User: The target is an SHSP domain-containing protein from Archaeoglobales.

Target sequence: MATVVCPDVFVSHDEKDENLLIDVFLPGAEKETIRLSFTKSGFCVEARDENRDITYFGCFTLAHEVFPDKAKAKFENGVLRITVPFKKEETFEIKVE

Starting binder: NEYVLPFDRQDVEEIIEIIKSGNVEALLRFLKRKAKDVDIEDIIAYAKALFEFLSNLFGVDEEEVDKFYERFVEKLREQQ

Backbone model:
Amino acid sequence: MATVVCPDVFVSHDEKDENLLIDVFLPGAEKETIRLSFTKSGFCVEARDENRDITYFGCFTLAHEVFPDKAKAKFENGVLRITVPFKKEETFEIKVE
Amino acid sequence: NEYVLPFDRQDVEEIIEIIKSGNVEALLRFLKRKAKDVDIEDIIAYAKALFEFLSNLFGVDEEEVDKFYERFVEKLREQQ
């Protein structure tokens, strides 16, 4: 039976507060097995490490609404590095008459 | 660090079963076990994100999910 593990995740934002930077730790995962799906409220990831017979699977909520169609991901050194733009809270200055 | 609430495969399967049963109180208990020190608005936000996962990524019937969500939020508001 395969072992199923929820990967560790670390979330930050870039210096301009325009993108979330998401690191998903998938040690030993094969790049071609990685499946990453986004909604505006979070993401799910699945991956396989065939040598250890491990399936990584997890869904994760995010504190910010994101633009899922603009997410970009790069896998290197056992880490899936995701950049996704997010919605900032809108403020409106109200004119006082 | 930004807040992230993880759901593993067993969590997702359990939530799907809860929705099929119509048991909104079971979802509340599940989310309270999952998240420490949550208020009602945090619970509602987590449920909303979960329902987006279920309908968009796992193919659960959107109408069924929306109906359950409305009952869930109504139940929570009654407890306020």
């Amino acid at each position: 039976m395969a072992t199923v593990v929820c990967p560790d995740v670390f979330v930050s934002h870039d210096e301009k507060d325009e993108n979330l930077l998401i690191d998903v730790f998938l040690p030993g995962a094969e790049k071609e097995t990685i499946r990453l799906s986004f909604t505006k409220s979070g993401f799910c990831v699945e991956a396989r490490d065939e040598n250890r017979d491990i399936t990584y699977f997890g869904c994760f909520t995010l504190a910010h609404e994101v633009f899922p169609d603009k997410a970009k991901a790069k896998f290197e050194n056992g880490v899936l590095r995701i950049t996704v733009p997010f919605k900032k809270e809108e403020t409106f200055e109200i004119k006082v008459e | 660090n930004e807040y992230v609430l993880p759901f593993d495969r067993q969590d997702v399967e359990e939530i799907i079963e809860i929705i099929k049963s119509g048991n909104v109180e079971a979802l509340l208990r599940f989310l309270k076990r999952k998240a420490k020190d949550v208020d009602i608005e945090d619970i509602i936000a987590y449920a909303k994100a979960l329902f987006e996962f279920l309908s968009n990524l796992f193919g659960v019937d959107e109408e069924e999910v929306d109906k359950f969500y409305e009952r869930f939020v109504e139940k929570l508001r009654e407890q306020q």

Advisor: Every structure here, and every rise, fall or tie in binding, is computed rather than measured.

User: What does F53Y do to the binder?

Advisor: Computed binding goes down sharply. In the starting design, Phe53 on helix 3 lies against target Gly42, Phe43, Cys44, Cys59, Phe60 and Thr61. With tyrosine, no reliable pose emerges. This largely nonpolar patch probably has no room or partner for the added hydroxyl.

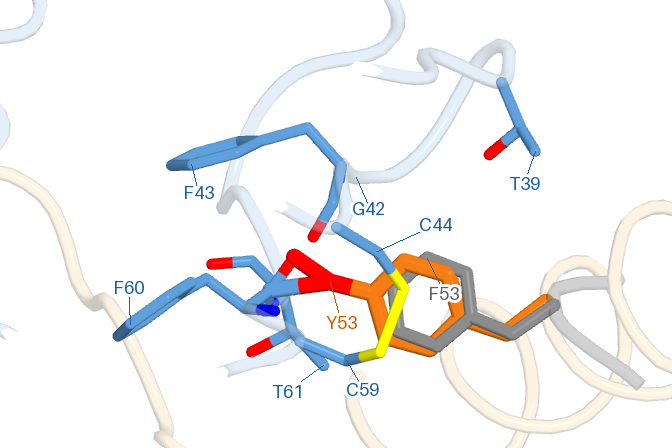
F53Y near target Gly42, Cys44 and Cys59, with the old side chain gray, the new one orange and target residues blue. These views use one predicted model apiece and draw its polar contacts as dashes; the text follows the consensus of the predictions, so the two can differ.

User: And E52R+L57N?

Advisor: Computed binding stays about level, but the pose changes. Binder Glu52 hydrogen-bonds to target Thr39 and Ser41, whereas Arg52 only grazes target Glu46. Binder Leu57 covers target Ser37, Thr39 and Cys44, whereas Asn57 meets target Thr55. The tie therefore says little about the original site, and the starting design remains the running best.

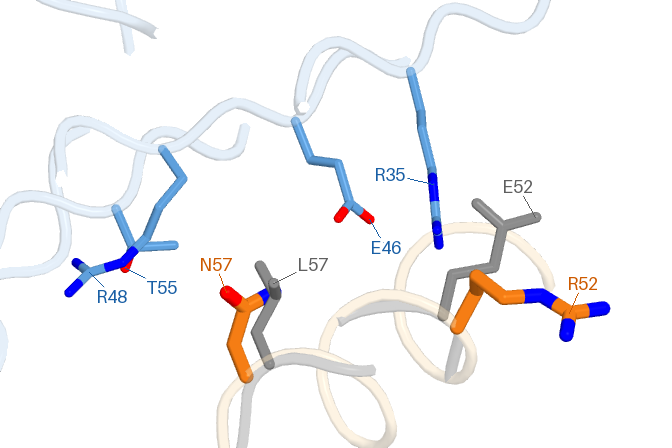
E52R+L57N near target Arg35, Glu46 and Thr55, with the old binder laid onto the new pose.

User: What about E52Y?

Advisor: The calculation strongly disfavors it. Binder Glu52 sits against target Thr39, Lys40 and Ser41, and with Tyr52 the binder has no dependable placement. A bulky ring may fit this polar loop poorly.

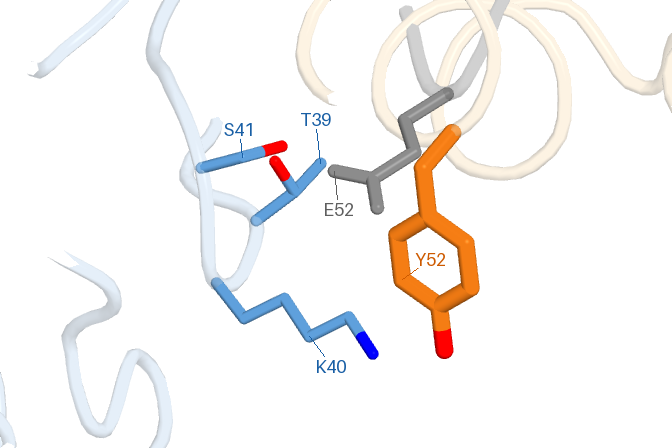
E52Y beside target Thr39, Lys40 and Ser41.

User: How does Y3E fare?

Advisor: Computed binding goes up, making this candidate the running best. Tyr3, in the binder's opening loop, only brushes target Thr61, Leu62 and Ala63. Glu3 rests on target Val11, hydrogen-bonds to His13 and pairs its backbone with Ala63, plausibly anchoring the start of the binder's strand. Binder Val12 also gains target Cys59, while binder Leu5 loses one hydrogen bond to target Thr61.

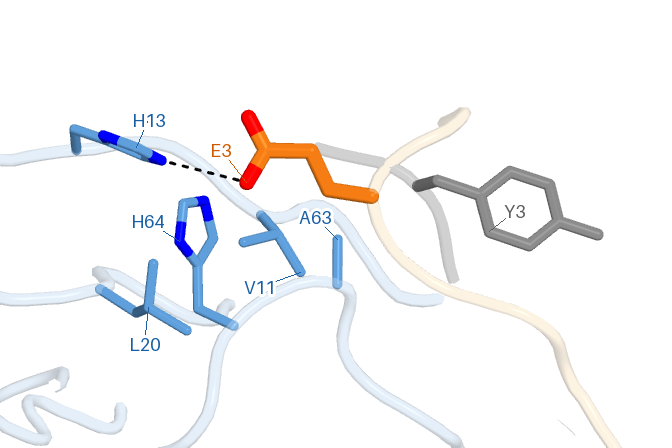
Y3E near target Val11, His13, Ala63 and His64.

User: What happens with Y46H+F53I?

Advisor: Computed binding goes up a great deal, and both changes join Glu3 in the running best. On helix 3, Tyr46 hardly reaches target Thr61, but His46 hydrogen-bonds to it and also meets Leu62 and Ala63. Ile53 keeps only target Gly42 and Cys59 from the phenylalanine's contacts. Smaller side chains may let the helix settle closer, as binder Ala49 now reaches target Ser41, though neither change can be credited alone.

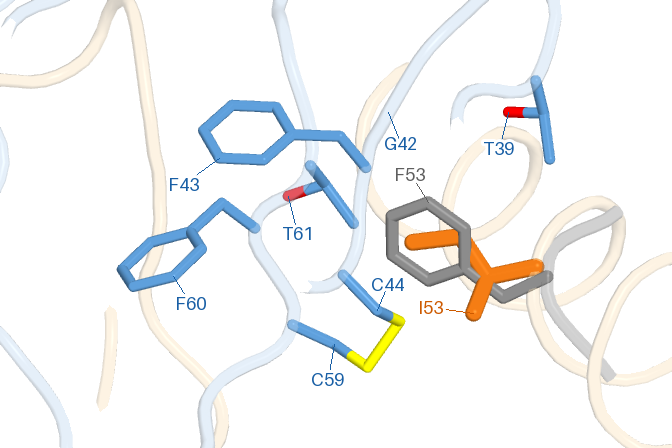
F53I near target Gly42, Cys59 and Thr61.

User: And H46W?

Advisor: It is disfavored by the calculation. Binder Trp46 barely reaches target Thr61, giving up the histidine's hydrogen bond and its contacts with Leu62 and Ala63. Binder Ala49 and Leu50 lose target Ser41 and Thr61, respectively, suggesting that the larger ring displaces the helix.

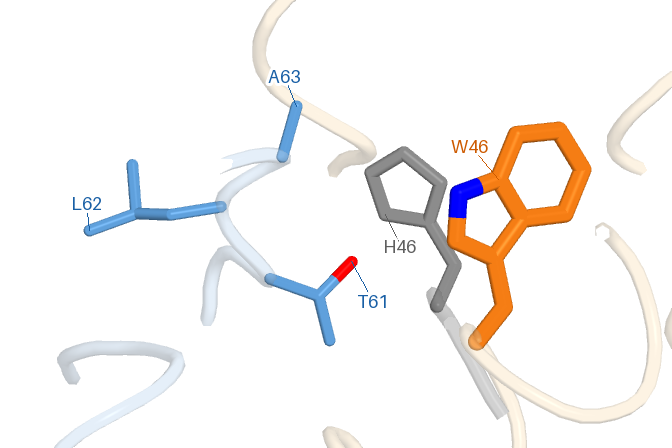
H46W beside target Thr61, Leu62 and Ala63.

User: What does E3L+I53E do?

Advisor: Computed binding goes down steeply. Binder Leu3 keeps the backbone pairing with target Ala63 but cannot form the glutamate's hydrogen bonds to His13 and His64. Binder Glu53 hydrogen-bonds to the backbone of target Phe43 but loses Cys59, and burying its charge is probably costly. A new salt bridge from binder Glu52 to target Lys40 does not compensate.

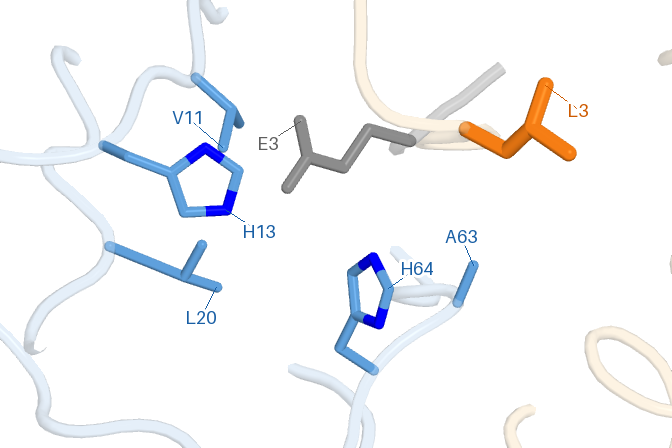
E3L near target Val11, His13, Ala63 and His64.

User: How about E3Q+F7N+H46F+E52D?

Advisor: This candidate is heavily disfavored by the calculation. Binder Gln3 moves from the target histidines to Phe60, and Asn7 loses the backbone pairing with target Cys59. Binder Phe46 trades the hydrogen bond to target Thr61 for contact with Cys59, while Asp52 has no steady partner. The binder shifts, and no single change can be blamed.

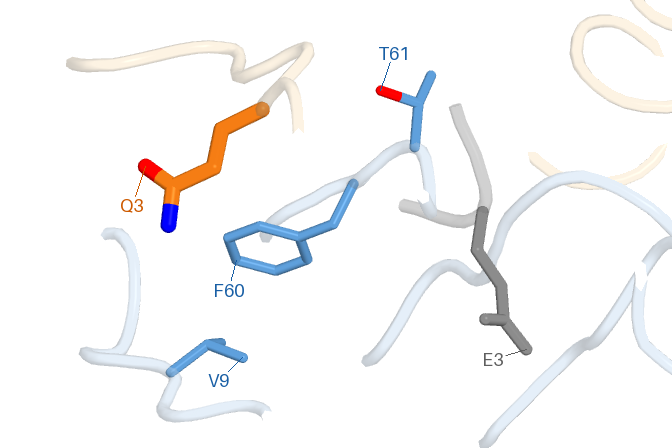
E3Q near target Val9, Phe60 and Thr61, with the old binder laid onto the new pose.

User: And E2D+R9Y+L50P+E52I?

Advisor: Computed binding goes far down. Binder Pro50 loses the leucine's contact with target Thr61, and proline may distort helix 3, where His46 also loses contacts. Binder Ile52 touches target Ser41 without the former hydrogen bond. Binder Tyr9 keeps target Phe57 and adds target Val4, while Asp2 loses a faint contact with target Ala63.

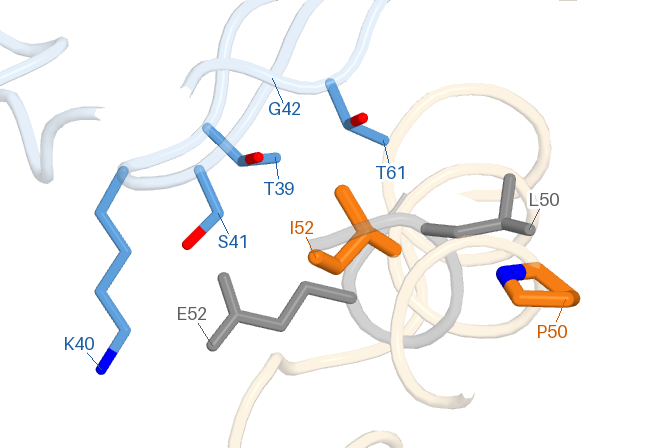
L50P and E52I near target Thr39, Ser41 and Thr61.

User: What comes of E2R+V4M+R9F+A49V?

Advisor: The calculation disfavors it by a wide margin. All four binder positions keep their partners, and Met4 adds target Val9. However, binder Glu3 loses target His64, and His46 loses target Leu62 and Ala63. Extra bulk at position 4 or 49 might push these anchors away.

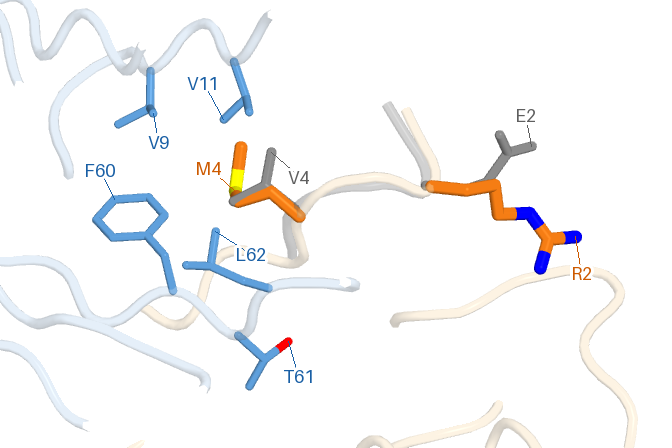
E2R and V4M near target Val9, Val11, Phe60 and Leu62.

User: And L5S+R9W+A49Q+F58D?

Advisor: Computed binding goes down severely, with no trustworthy pose to inspect. In the running best, Leu5 pairs its backbone with target Thr61, Arg9 lies on target Phe57, Ala49 meets target Ser41 and Thr61, and Phe58 covers target Cys44, Phe57 and Cys59. Putting a charge on that last nonpolar patch is one plausible cause.

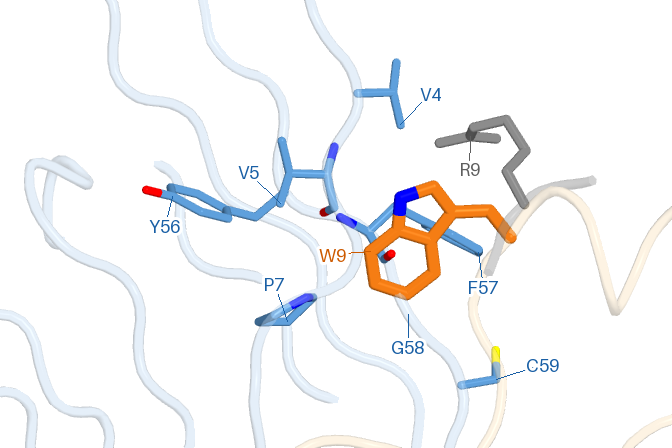
R9W near target Val4, Pro7 and Phe57, with the variant laid onto the earlier design's pose.

User: What about F7A+V12I?

Advisor: It is strongly disfavored by the calculation. Binder Ala7 keeps the backbone pairing with target Cys59 but loses the ring's contact with Thr61. Ile12, on helix 1, touches target Cys59 as valine does. Removing the ring may leave a cavity, although the two changes are not separated.

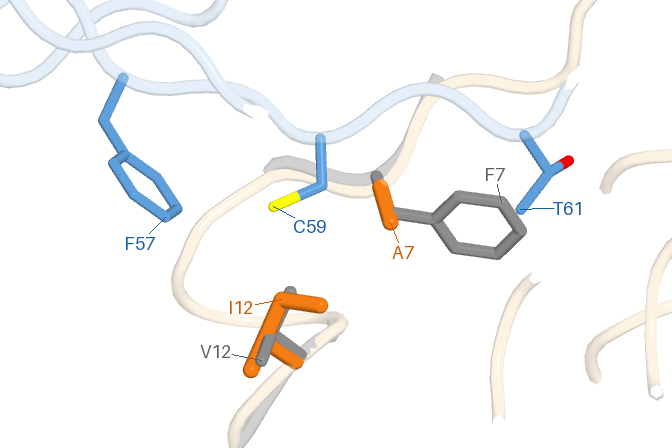
F7A+V12I near target Phe57, Cys59 and Thr61.

User: How does L5Y+D8V+N56L+L57Y do?

Advisor: Computed binding goes down a long way. Binder Tyr5 and Val8 retain target Thr61 and Cys6, respectively. Binder Leu56 gains a fuller contact with target Thr39, while Tyr57 trades Thr39 for target Phe57. Farther off, binder Glu3 loses target His64, and His46 loses packing against target Thr61 and Leu62, so the larger side chains may tilt the binder.

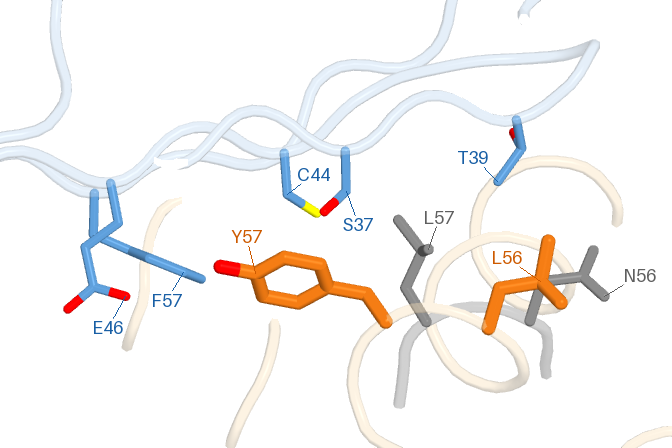
N56L and L57Y near target Ser37, Thr39, Cys44 and Phe57.

User: And R9Y+H46Y?

Advisor: Computed binding goes down. Binder Tyr9 lies on target Phe57 as arginine does, but the restored Tyr46 only skims target Thr61, without the histidine's hydrogen bond. The resemblance to H46W points to position 46, though R9Y may contribute.

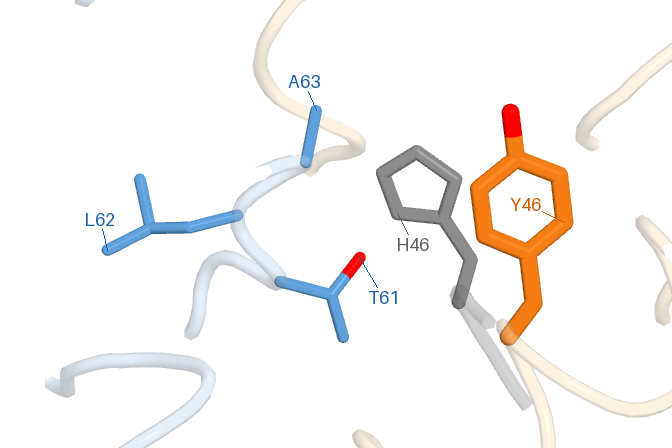
H46Y beside target Thr61, Leu62 and Ala63.

User: What happens with L28I+D42I+E52D+N56E?

Advisor: The calculation favors it, and all four changes enter the running best. Binder Glu56 rests on target Thr39, which asparagine scarcely reaches. Binder Asp52 gives up the hydrogen bond to target Ser41, so that bond appears dispensable. Binder positions 28 and 42 make no steady target contact before or after. The contacts do not clearly explain the gain.

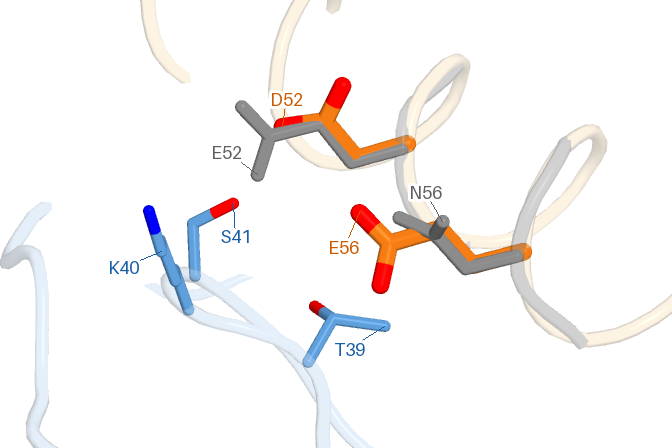
E52D and N56E beside target Thr39, Lys40 and Ser41.

User: And L5R+F58W?

Advisor: Computed binding goes down sharply. Binder Arg5 preserves the backbone pairing with target Thr61. Binder Trp58 keeps target Phe57 but loses Cys44 and Cys59, and Leu50 loses target Thr61. Tryptophan may be too large for this patch, though the new charge at position 5 could also matter.

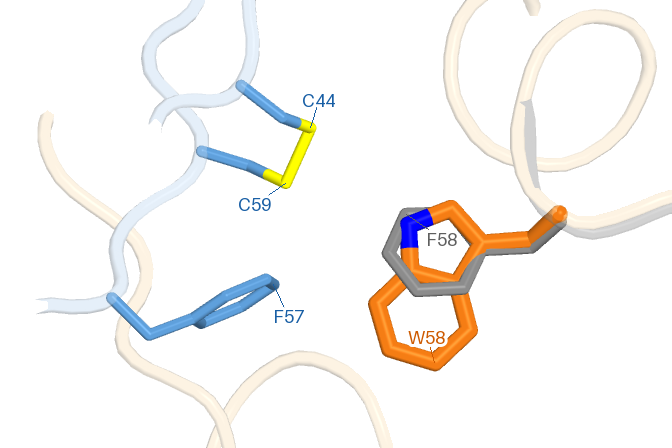
F58W near target Cys44, Phe57 and Cys59.

User: What does P6A+L27F do?

Advisor: Computed binding is essentially unchanged, so the running best stands. Binder Ala6 touches target Phe60 just as proline does, and position 27, on helix 2, has no steady target contact with either side chain.

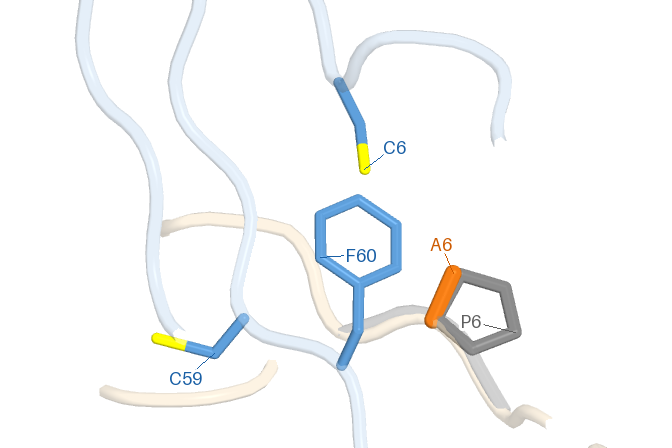
P6A near target Cys6, Cys59 and Phe60.

User: Which design is best overall?

Advisor: The one carrying Y3E+L28I+D42I+Y46H+E52D+F53I+N56E. Its computed binding is far above that of the starting design, and its interface is predicted with confidence.

Final binder: NEEVLPFDRQDVEEIIEIIKSGNVEALIRFLKRKAKDVDIEIIIAHAKALFDILSELFGVDEEEVDKFYERFVEKLREQQ

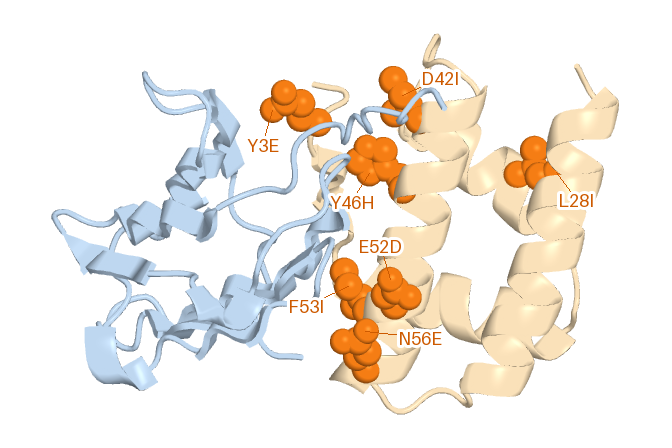
The whole final complex, with the target pale blue, the binder pale orange and side chains that differ from the start as orange spheres.

User: What does this target want from a binder?

Advisor: The predictions favor a short binder strand paired with the target's, through backbone hydrogen bonds from Leu5 to target Thr61 and from Phe7 to target Cys59. They also favor two polar anchors: binder Glu3 at target His13, Ala63 and His64, and a compact hydrogen-bonding side chain, His46, at target Thr61.

Alongside these, the favored designs cover the target's sheet with snug nonpolar side chains. Binder Val4 lies on target Val11, Phe60 and Leu62, while Phe7, Ala49 and Leu50 surround target Thr61. Binder Ile53, Leu57 and Phe58 cover the patch around target Gly42, Cys44 and Cys59. Short acidic residues suit binder positions 52 and 56 near target Thr39, and positions 6 and 27 appear tolerant.

Single changes argue against tryptophan at binder position 46 and tyrosine at 52 or 53. With less certainty, since they come in combinations, the predictions also disfavor losing Glu3 or the Phe7 ring, a charge at 53 or 58, tryptophan at 58, and proline within helix 3.